The target is a calcium/calmodulin-dependent protein kinase II association-domain-containing protein from Selenastraceae.

Target sequence: MATDDLRAHLLKLQQEQLNAIGRGDYEAYAELCCGRMSCFEPEARGNLVEGLPFHETYFKHRAAGGATALLNTMSRPLVQLLGGEGDAAVGAVISYVRLVQVKDAEGKHATTATQETRVWERRRPGTGAEPWGTWINVHLHRSPA

Starting minibinder: MEFFEVSEDDSDEERKEAMKKYYKLHKETMAKFYETGDEKYLEKALQIALEMTRKLPKHKETLDEMFSELFKYLQ

This is the structural model for those sequences.
Amino acid sequence: MATDDLRAHLLKLQQEQLNAIGRGDYEAYAELCCGRMSCFEPEARGNLVEGLPFHETYFKHRAAGGATALLNTMSRPLVQLLGGEGDAAVGAVISYVRLVQVKDAEGKHATTATQETRVWERRRPGTGAEPWGTWINVHLHRSPA
Amino acid sequence: MEFFEVSEDDSDEERKEAMKKYYKLHKETMAKFYETGDEKYLEKALQIALEMTRKLPKHKETLDEMFSELFKYLQ
């Protein structure tokens, strides 16, 4: 199985996770995350977060604030495979600038940016039905651009 | 800051009592934030909620309440 195909698969997973965030779908988001996922992000003020309760409340907080669906795209994403190539890869570091498109109160479009690094782990090897195996997000570092 | 001890061997009742202690400490710390405006109390209250998440992750309703209060003041 070609290594470039694996990288494309991982970018698809990463985009699916960002799409779940953008539409406020915590359940879809959490399915891609390790239950003890670790995280640095601005909302936690320099504290390391472990576990998903902080994330779940963040989704609720955004919904309560009247947040609308957001369009998330990745600018110049890079996938770095860990432990080998193709079937030998056991992890991946995915880095990108996340562009978040919103519509302001006057109806004008605005784009904000954050820098993100996400670490993914292969939990099960590839099979005929799932040639890439299963992958789960285990760590996030998010910082303002 | 000194956090409360929680063991894997603790009973459901012991875990519930620990949850109450975390919640009480969080509320007291937030009260000091409201009284003084000093950001160090907001940061301490956040650390209490994060530590409770590590020790007592199954108390989701209490955690949600604590984080919901914090998010009013976090960016």

Every structure here, and every gain, loss or tie in binding, is a computed estimate rather than a measurement.

## Mutant 1: Gln75Lys

Q: Does predicted binding to the target drop with Gln75Lys?

A: No, it holds steady. Gln75, the binder's last residue, only grazes the target's Glu43, and lysine finds no lasting partner. There seems to be little to lose here. The starting design remains the current lead.

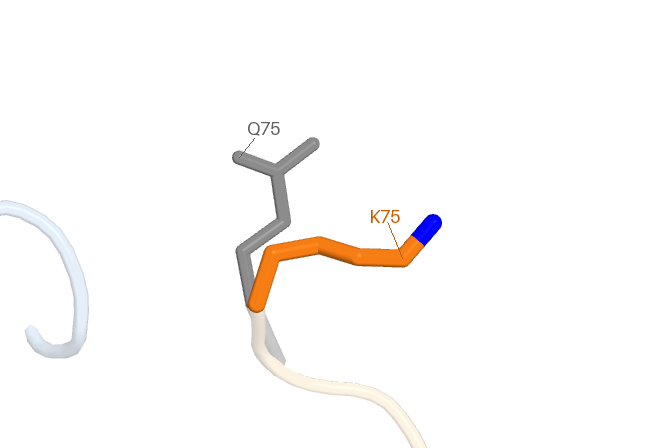
Gln75Lys, with the old side chain in gray and the new in orange; target residues, blue in the close-ups, are too distant to appear here. These views use one predicted model apiece and draw its polar contacts as dashes; the text counts only contacts that most of the models share.

## Mutant 2: Asp64Ser

Q: Is the Asp64Ser mutant predicted to bind more strongly?

A: No, it appears comparable, so the lead stays. On the binder's third helix, Asp64 hydrogen-bonds to the target's Thr57 and forms a salt bridge with its Lys60. Serine only brushes them, which suggests those bonds are dispensable in this design.

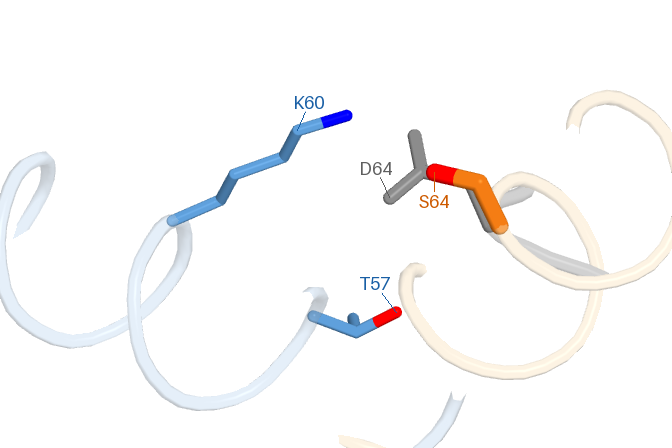
Asp64Ser beside the target's Thr57 and Lys60.

## Mutant 3: Glu39Leu

Q: True or false: Glu39Leu would cost the binder some predicted binding.

A: True, and the mutation is set aside. Glu39, on the second helix, forms a salt bridge with the target's Arg45. Leucine has no charge to offer and loses touch with the target. The binder's Glu43 and Leu46 settle against Arg45, but apparently cannot replace the charge pair.

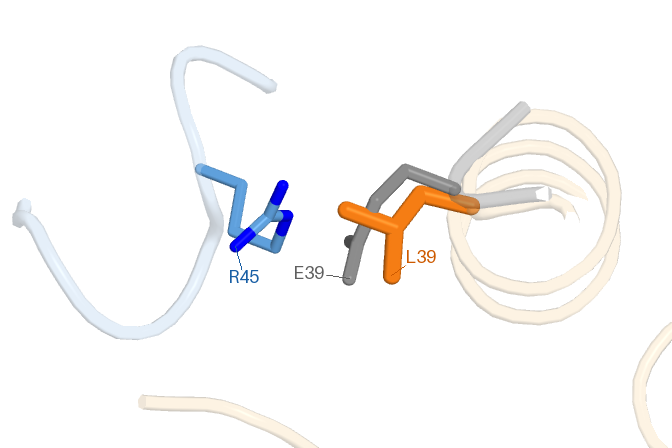
Glu39Leu and the target's Arg45.

## Mutant 4: Phe67Met

Q: I'm tempted to drop Phe67Met from the panel. Would that mean missing a better binder?

A: No, drop it; predicted binding declines. From the third helix, Phe67 lies against the target's Pro53, Phe54 and Thr57. Methionine no longer reaches Pro53, and although the binder's Leu46 picks up target Arg45, its Gln47 loses a hydrogen bond to target Asn47. A broad, rigid ring probably covers this patch better than a flexible chain.

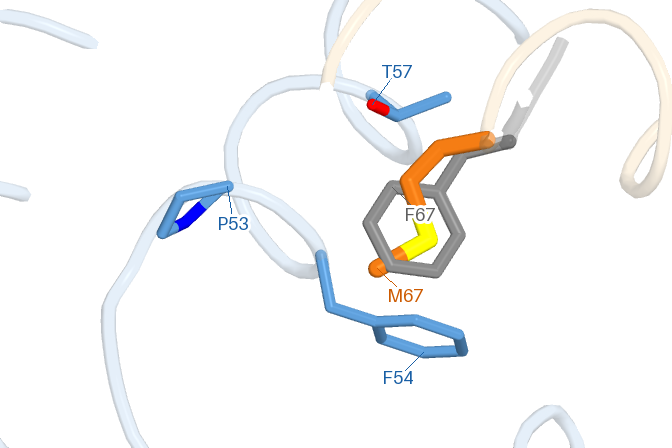
Phe67Met with the target's Pro53, Phe54 and Thr57.

## Mutant 5: Leu50Met

Q: What's the likely effect of Leu50Met?

A: Likely a loss in binding, so it goes no further. Leu50, on the second helix, rests against Asn47 and Val49 in a target loop. With methionine, the binder cannot be placed reliably, so the new contacts are unknown. Both side chains are hydrophobic, which hints that shape matters.

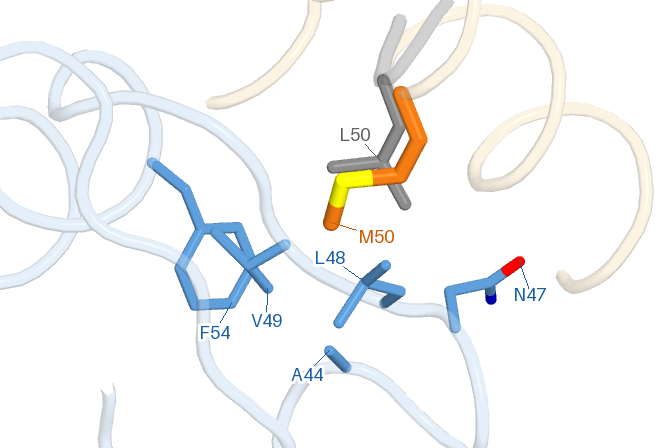
Leu50Met near the target's Ala44, Asn47, Val49 and Phe54.

## Mutant 6: Leu46Gln

Q: Say we engineered Leu46Gln into the binder. Gain, loss, or no real change in predicted binding?

A: A large loss, and the lead is unchanged. Leu46, also on the second helix, sits against the target's Ala44. With glutamine, the binding arrangement becomes uncertain. A polar amide is plausibly a poor substitute for leucine's close, nonpolar fit to alanine.

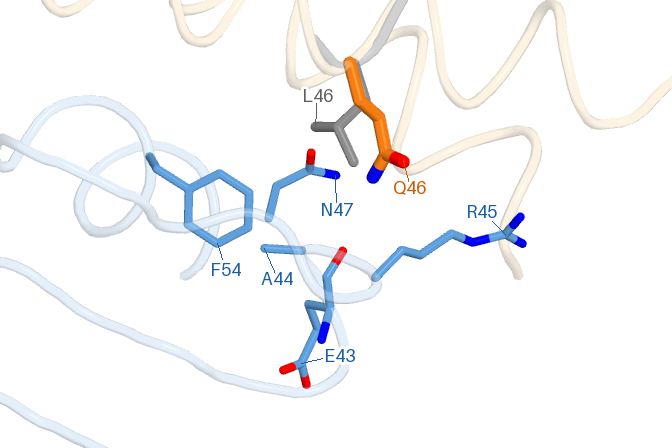
Leu46Gln, overlaid on the earlier design's pose, near the target's Ala44, Arg45 and Asn47.

## Mutant 7: Phe71Val

Q: Judge the Phe71Val mutant: does predicted binding drop?

A: No, it holds steady, though it does not displace the lead. Phe71, on the third helix, meets the target's Phe54, Thr57, Tyr58 and His61. Valine keeps all but Phe54, while the binder's Asp64 loses its hydrogen bond to Thr57. In this particular design, the reduced coverage seems sufficient.

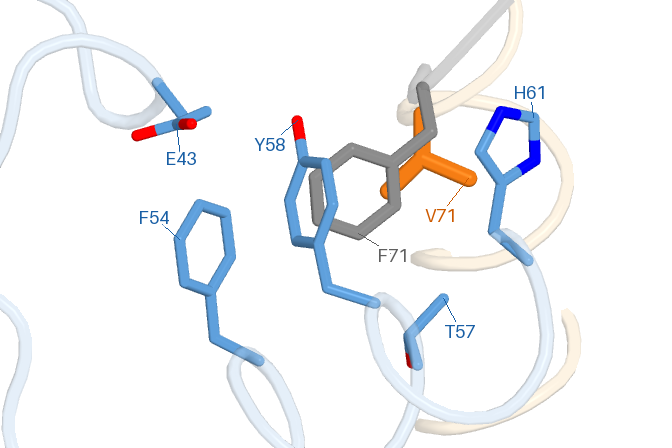
Phe71Val among the target's Phe54, Thr57, Tyr58 and His61.

## Mutant 8: Leu74Ala

Q: Is the Leu74Ala mutant predicted to bind more strongly?

A: No, it appears to bind more weakly, and leucine stays. In the binder's tail, Leu74 leans on the target's Arg45, whose long side chain offers some nonpolar surface. Alanine is presumably too short to use it. The binder's Leu46 gains contact with Arg45 without making up the difference.

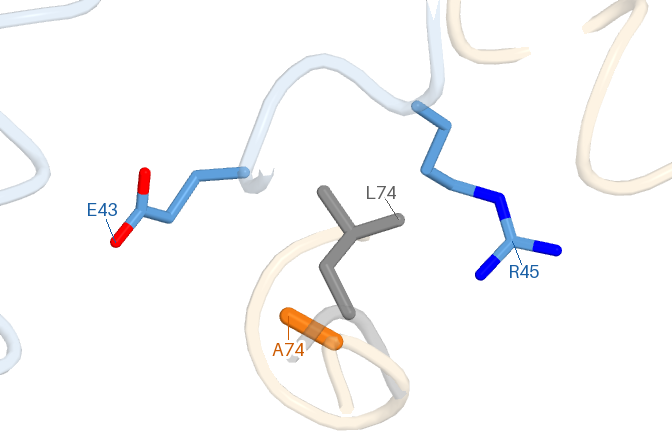
Leu74Ala with the target's Glu43 and Arg45.

## Mutant 9: Phe71Ala

Q: True or false: Phe71Ala would cost the binder some predicted binding.

A: True, so it is not kept. Alanine gives up the target's Phe54 and Tyr58 and only skims Thr57 and His61. The hydrogen bond from the binder's Asp64 to Thr57 goes too, but it also went with valine, so lost nonpolar contact is the likelier cause.

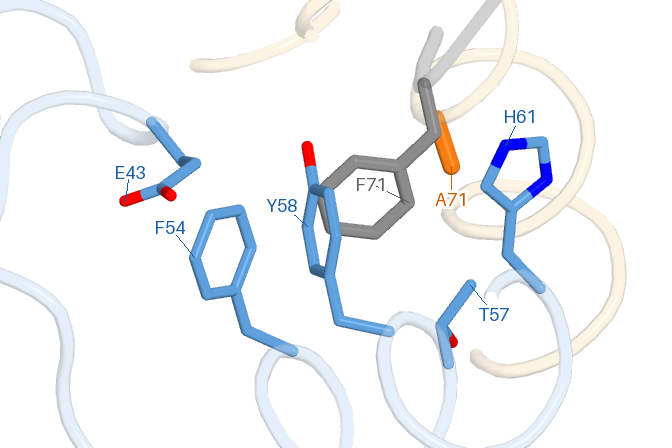
Phe71Ala facing the target's Phe54, Thr57, Tyr58 and His61.

## Mutant 10: Asp64Tyr

Q: Would leaving Asp64Tyr off the panel mean missing a better binder?

A: No, it is predicted to bind about the same, and aspartate stays. Tyrosine trades the hydrogen bond and salt bridge for packing against the same target residues, Thr57 and Lys60, while the binder's Leu46 gains contact with target Arg45. As with serine, a negative charge looks optional.

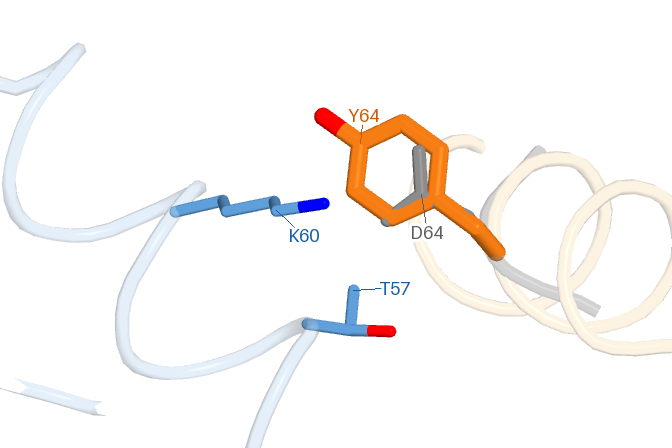
Asp64Tyr alongside the target's Thr57 and Lys60.

## Mutant 11: His26Phe

Q: What's the likely effect of His26Phe?

A: Likely a gain in binding, and this mutant becomes the current lead. Position 26 is on the binder's first helix, and neither histidine nor phenylalanine makes lasting contact with the target, so the contacts do not explain the gain. The more hydrophobic ring might steady the binder's own fold, but that is a guess.

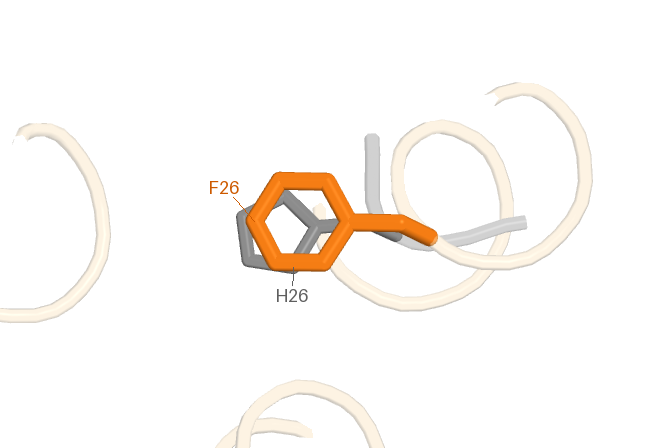
His26Phe, with no target residue near enough to be drawn.

## Mutant 12: Leu50Phe

Q: Say we engineered Leu50Phe into the new lead. Gain, loss, or no real change in predicted binding?

A: A large loss, so Leu50 stays. The ring keeps the target's Asn47 and Val49 and adds Ala44 and Phe54. However, the binder's Leu46 shifts from Ala44 to Arg45, and its Gln47 loses the hydrogen bond to Asn47. The extra bulk appears to crowd its neighbors out of place.

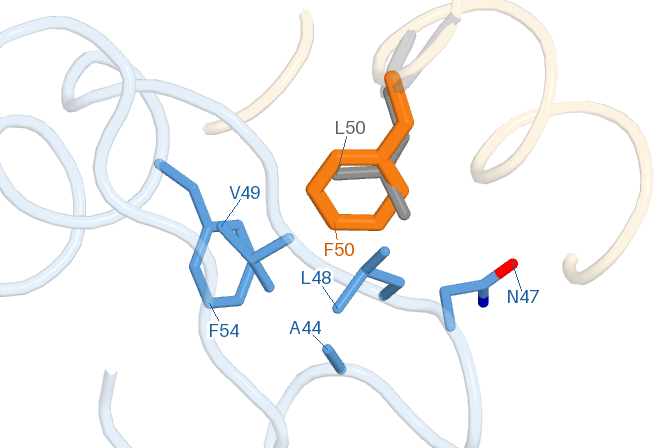
Leu50Phe among the target's Ala44, Asn47, Val49 and Phe54.

## Mutant 13: Leu50Val

Q: Does predicted binding drop with Leu50Val?

A: Yes, it drops, and the lead holds. Valine still touches the target's Asn47 and Val49, and the binder's Leu46 adds Arg45, but the hydrogen bond from binder Gln47 to Asn47 disappears again. With smaller, bulkier and more flexible replacements all faring worse, this spot seems to favor leucine's particular shape.

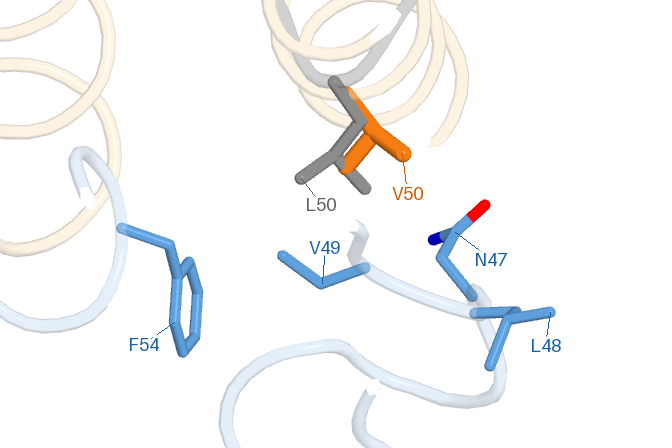
Leu50Val next to the target's Asn47, Val49 and Phe54.

## Mutant 14: Glu43Asp

Q: Is the Glu43Asp mutant predicted to bind more strongly?

A: No, it appears comparable and is not adopted. The binder's Glu43, on the second helix, only grazes the target's Arg45. Aspartate forms a salt bridge with it, and the binder's Leu46 makes contact too. Since the binder's Glu39 already pairs with that arginine, another acidic partner may add little.

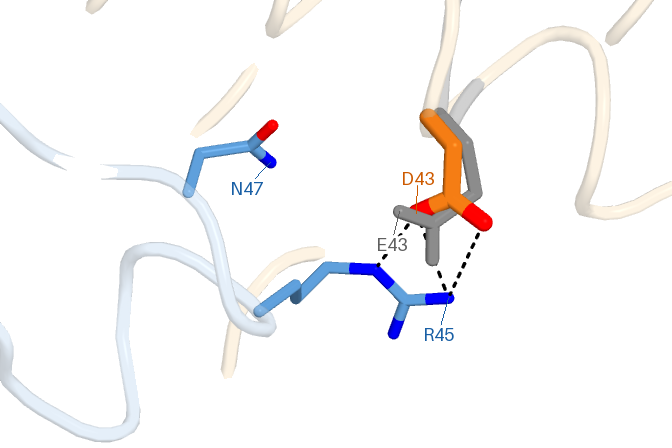
Glu43Asp with the target's Arg45 and Asn47.

## Mutant 15: Phe71Val with Phe26 in place

Q: True or false: Phe71Val would cost the current lead some predicted binding.

A: True, and the loss is large, so Phe71 stays. As before, valine keeps the target's Thr57, Tyr58 and His61 but loses Phe54, and the binder's Asp64 loses its hydrogen bond to Thr57. The contacts do not explain why the outcome differs once His26Phe is present. A mutation tolerated in one design may not be tolerated in the next.

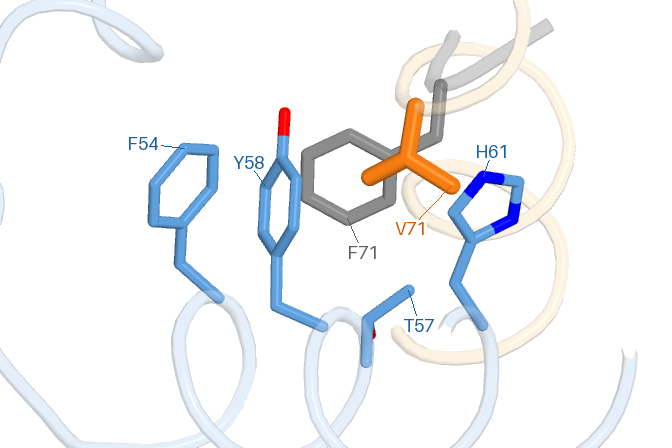
Phe71Val with the target's Phe54, Thr57, Tyr58 and His61.

## Mutant 16: Asp64Ala

Q: I'm tempted to skip Asp64Ala. Would I miss a better binder?

A: No, skip it; predicted binding declines. Alanine loses both the hydrogen bond to the target's Thr57 and the salt bridge to its Lys60, keeping only a faint touch on Thr57. Serine and tyrosine lost those bonds without penalty, so some polarity or reach may be what counts. They were tested before His26Phe, however, which clouds the comparison.

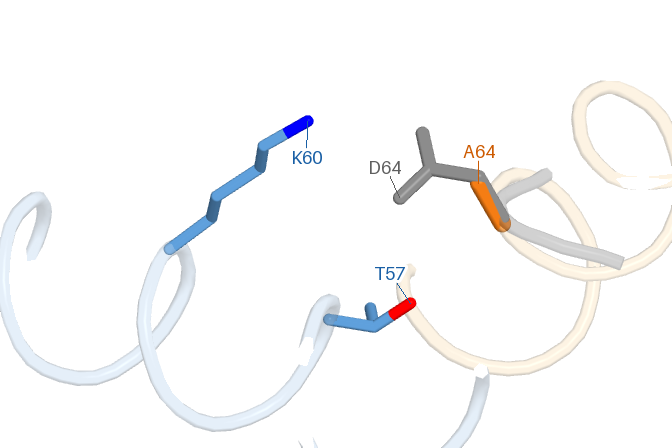
Asp64Ala opposite the target's Thr57 and Lys60.

## Mutant 17: Leu46Val

Q: What's the likely effect of Leu46Val?

A: Likely a large loss in binding, and it is discarded. Leucine contacts the target's Ala44, whereas with valine no dependable binding arrangement emerges. Valine is nonpolar but shorter and less suited to a helix. Taken with glutamine, this suggests the position needs both leucine's reach and its hydrophobicity.

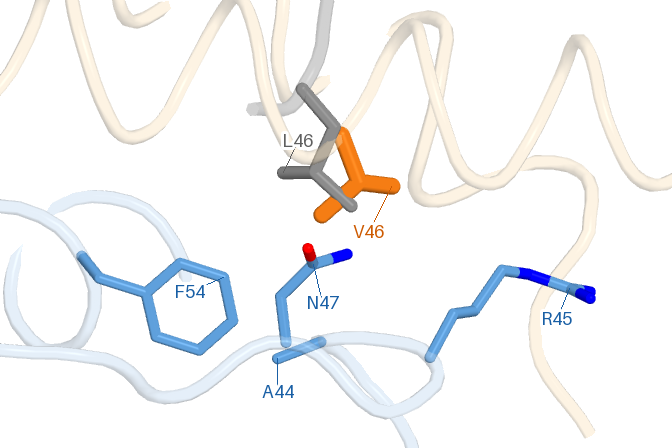
Leu46Val near the target's Ala44, Arg45, Asn47 and Phe54.

## Mutant 18: Thr53Asn

Q: Say we engineered Thr53Asn into the binder. Gain, loss, or no real change in predicted binding?

A: Gain, and it becomes the current lead. Thr53, on the second helix, simply rests against the target's Pro53. Asparagine keeps that contact and hydrogen-bonds to the backbone of the target's Glu50, Gly51 and Phe54, where a loop turns into a helix. Its amide can both donate and accept hydrogen bonds, which probably suits this exposed backbone.

Elsewhere, the binder's Glu43 gains a hydrogen bond to target Asn47, its Leu46 reaches Arg45, and its Pro57 meets Pro53. In exchange, the binder's Arg54 loses its salt bridge to Glu50, and its Phe67 leaves Pro53.

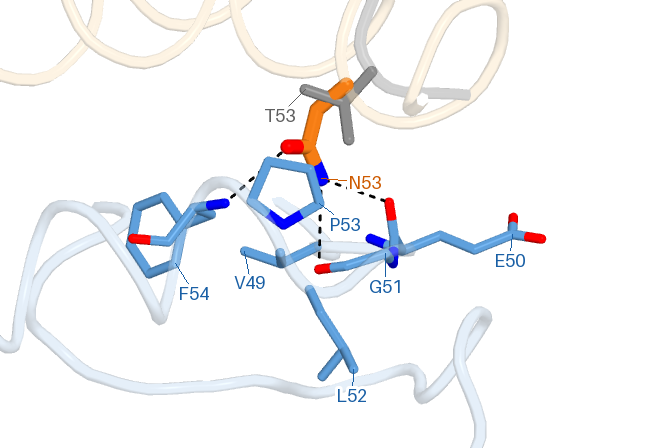
Thr53Asn with the target's Glu50, Gly51, Pro53 and Phe54.

## What the target wants

The best design is His26Phe+Thr53Asn. It is predicted to bind far better than the starting design, with a confidently modelled interface.

Final sequence: MEFFEVSEDDSDEERKEAMKKYYKLFKETMAKFYETGDEKYLEKALQIALEMNRKLPKHKETLDEMFSELFKYLQ

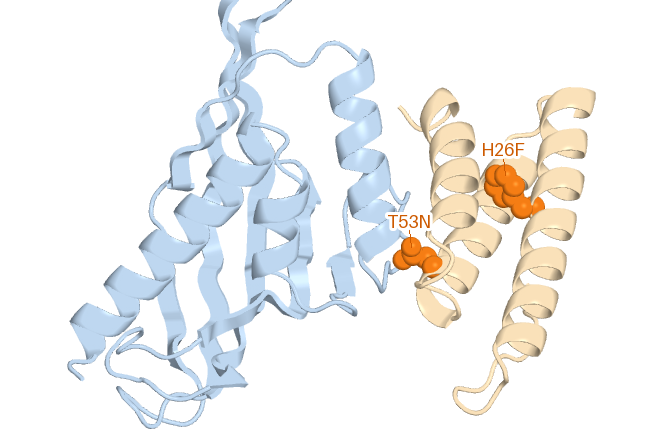
The final complex, with the target in pale blue, the binder in pale orange and the mutated side chains, Phe26 and Asn53, as orange spheres.

The predictions favor a closely fitted hydrophobic center. That means leucines at binder positions 46 and 50 against the target loop from Ala44 to Val49, and phenylalanines at 67 and 71 over the target helix from Phe54 to His61. Around these, they favor an acidic residue at 39 and a long nonpolar one at 74 for the target's Arg45, plus asparagine at 53 for the backbone around the target's Gly51. Phenylalanine at 26 also helps, without any steady contact.

Binder positions 43, 64 and 75 look more forgiving, though alanine at 64 carries a predicted cost. The changes to avoid are reshaping Leu46 or Leu50, trading away the rings at 67 and 71, shortening Leu74 and removing the charge at 39. Extra contacts alone are a poor guide, especially when they come at the expense of a neighbor's fit.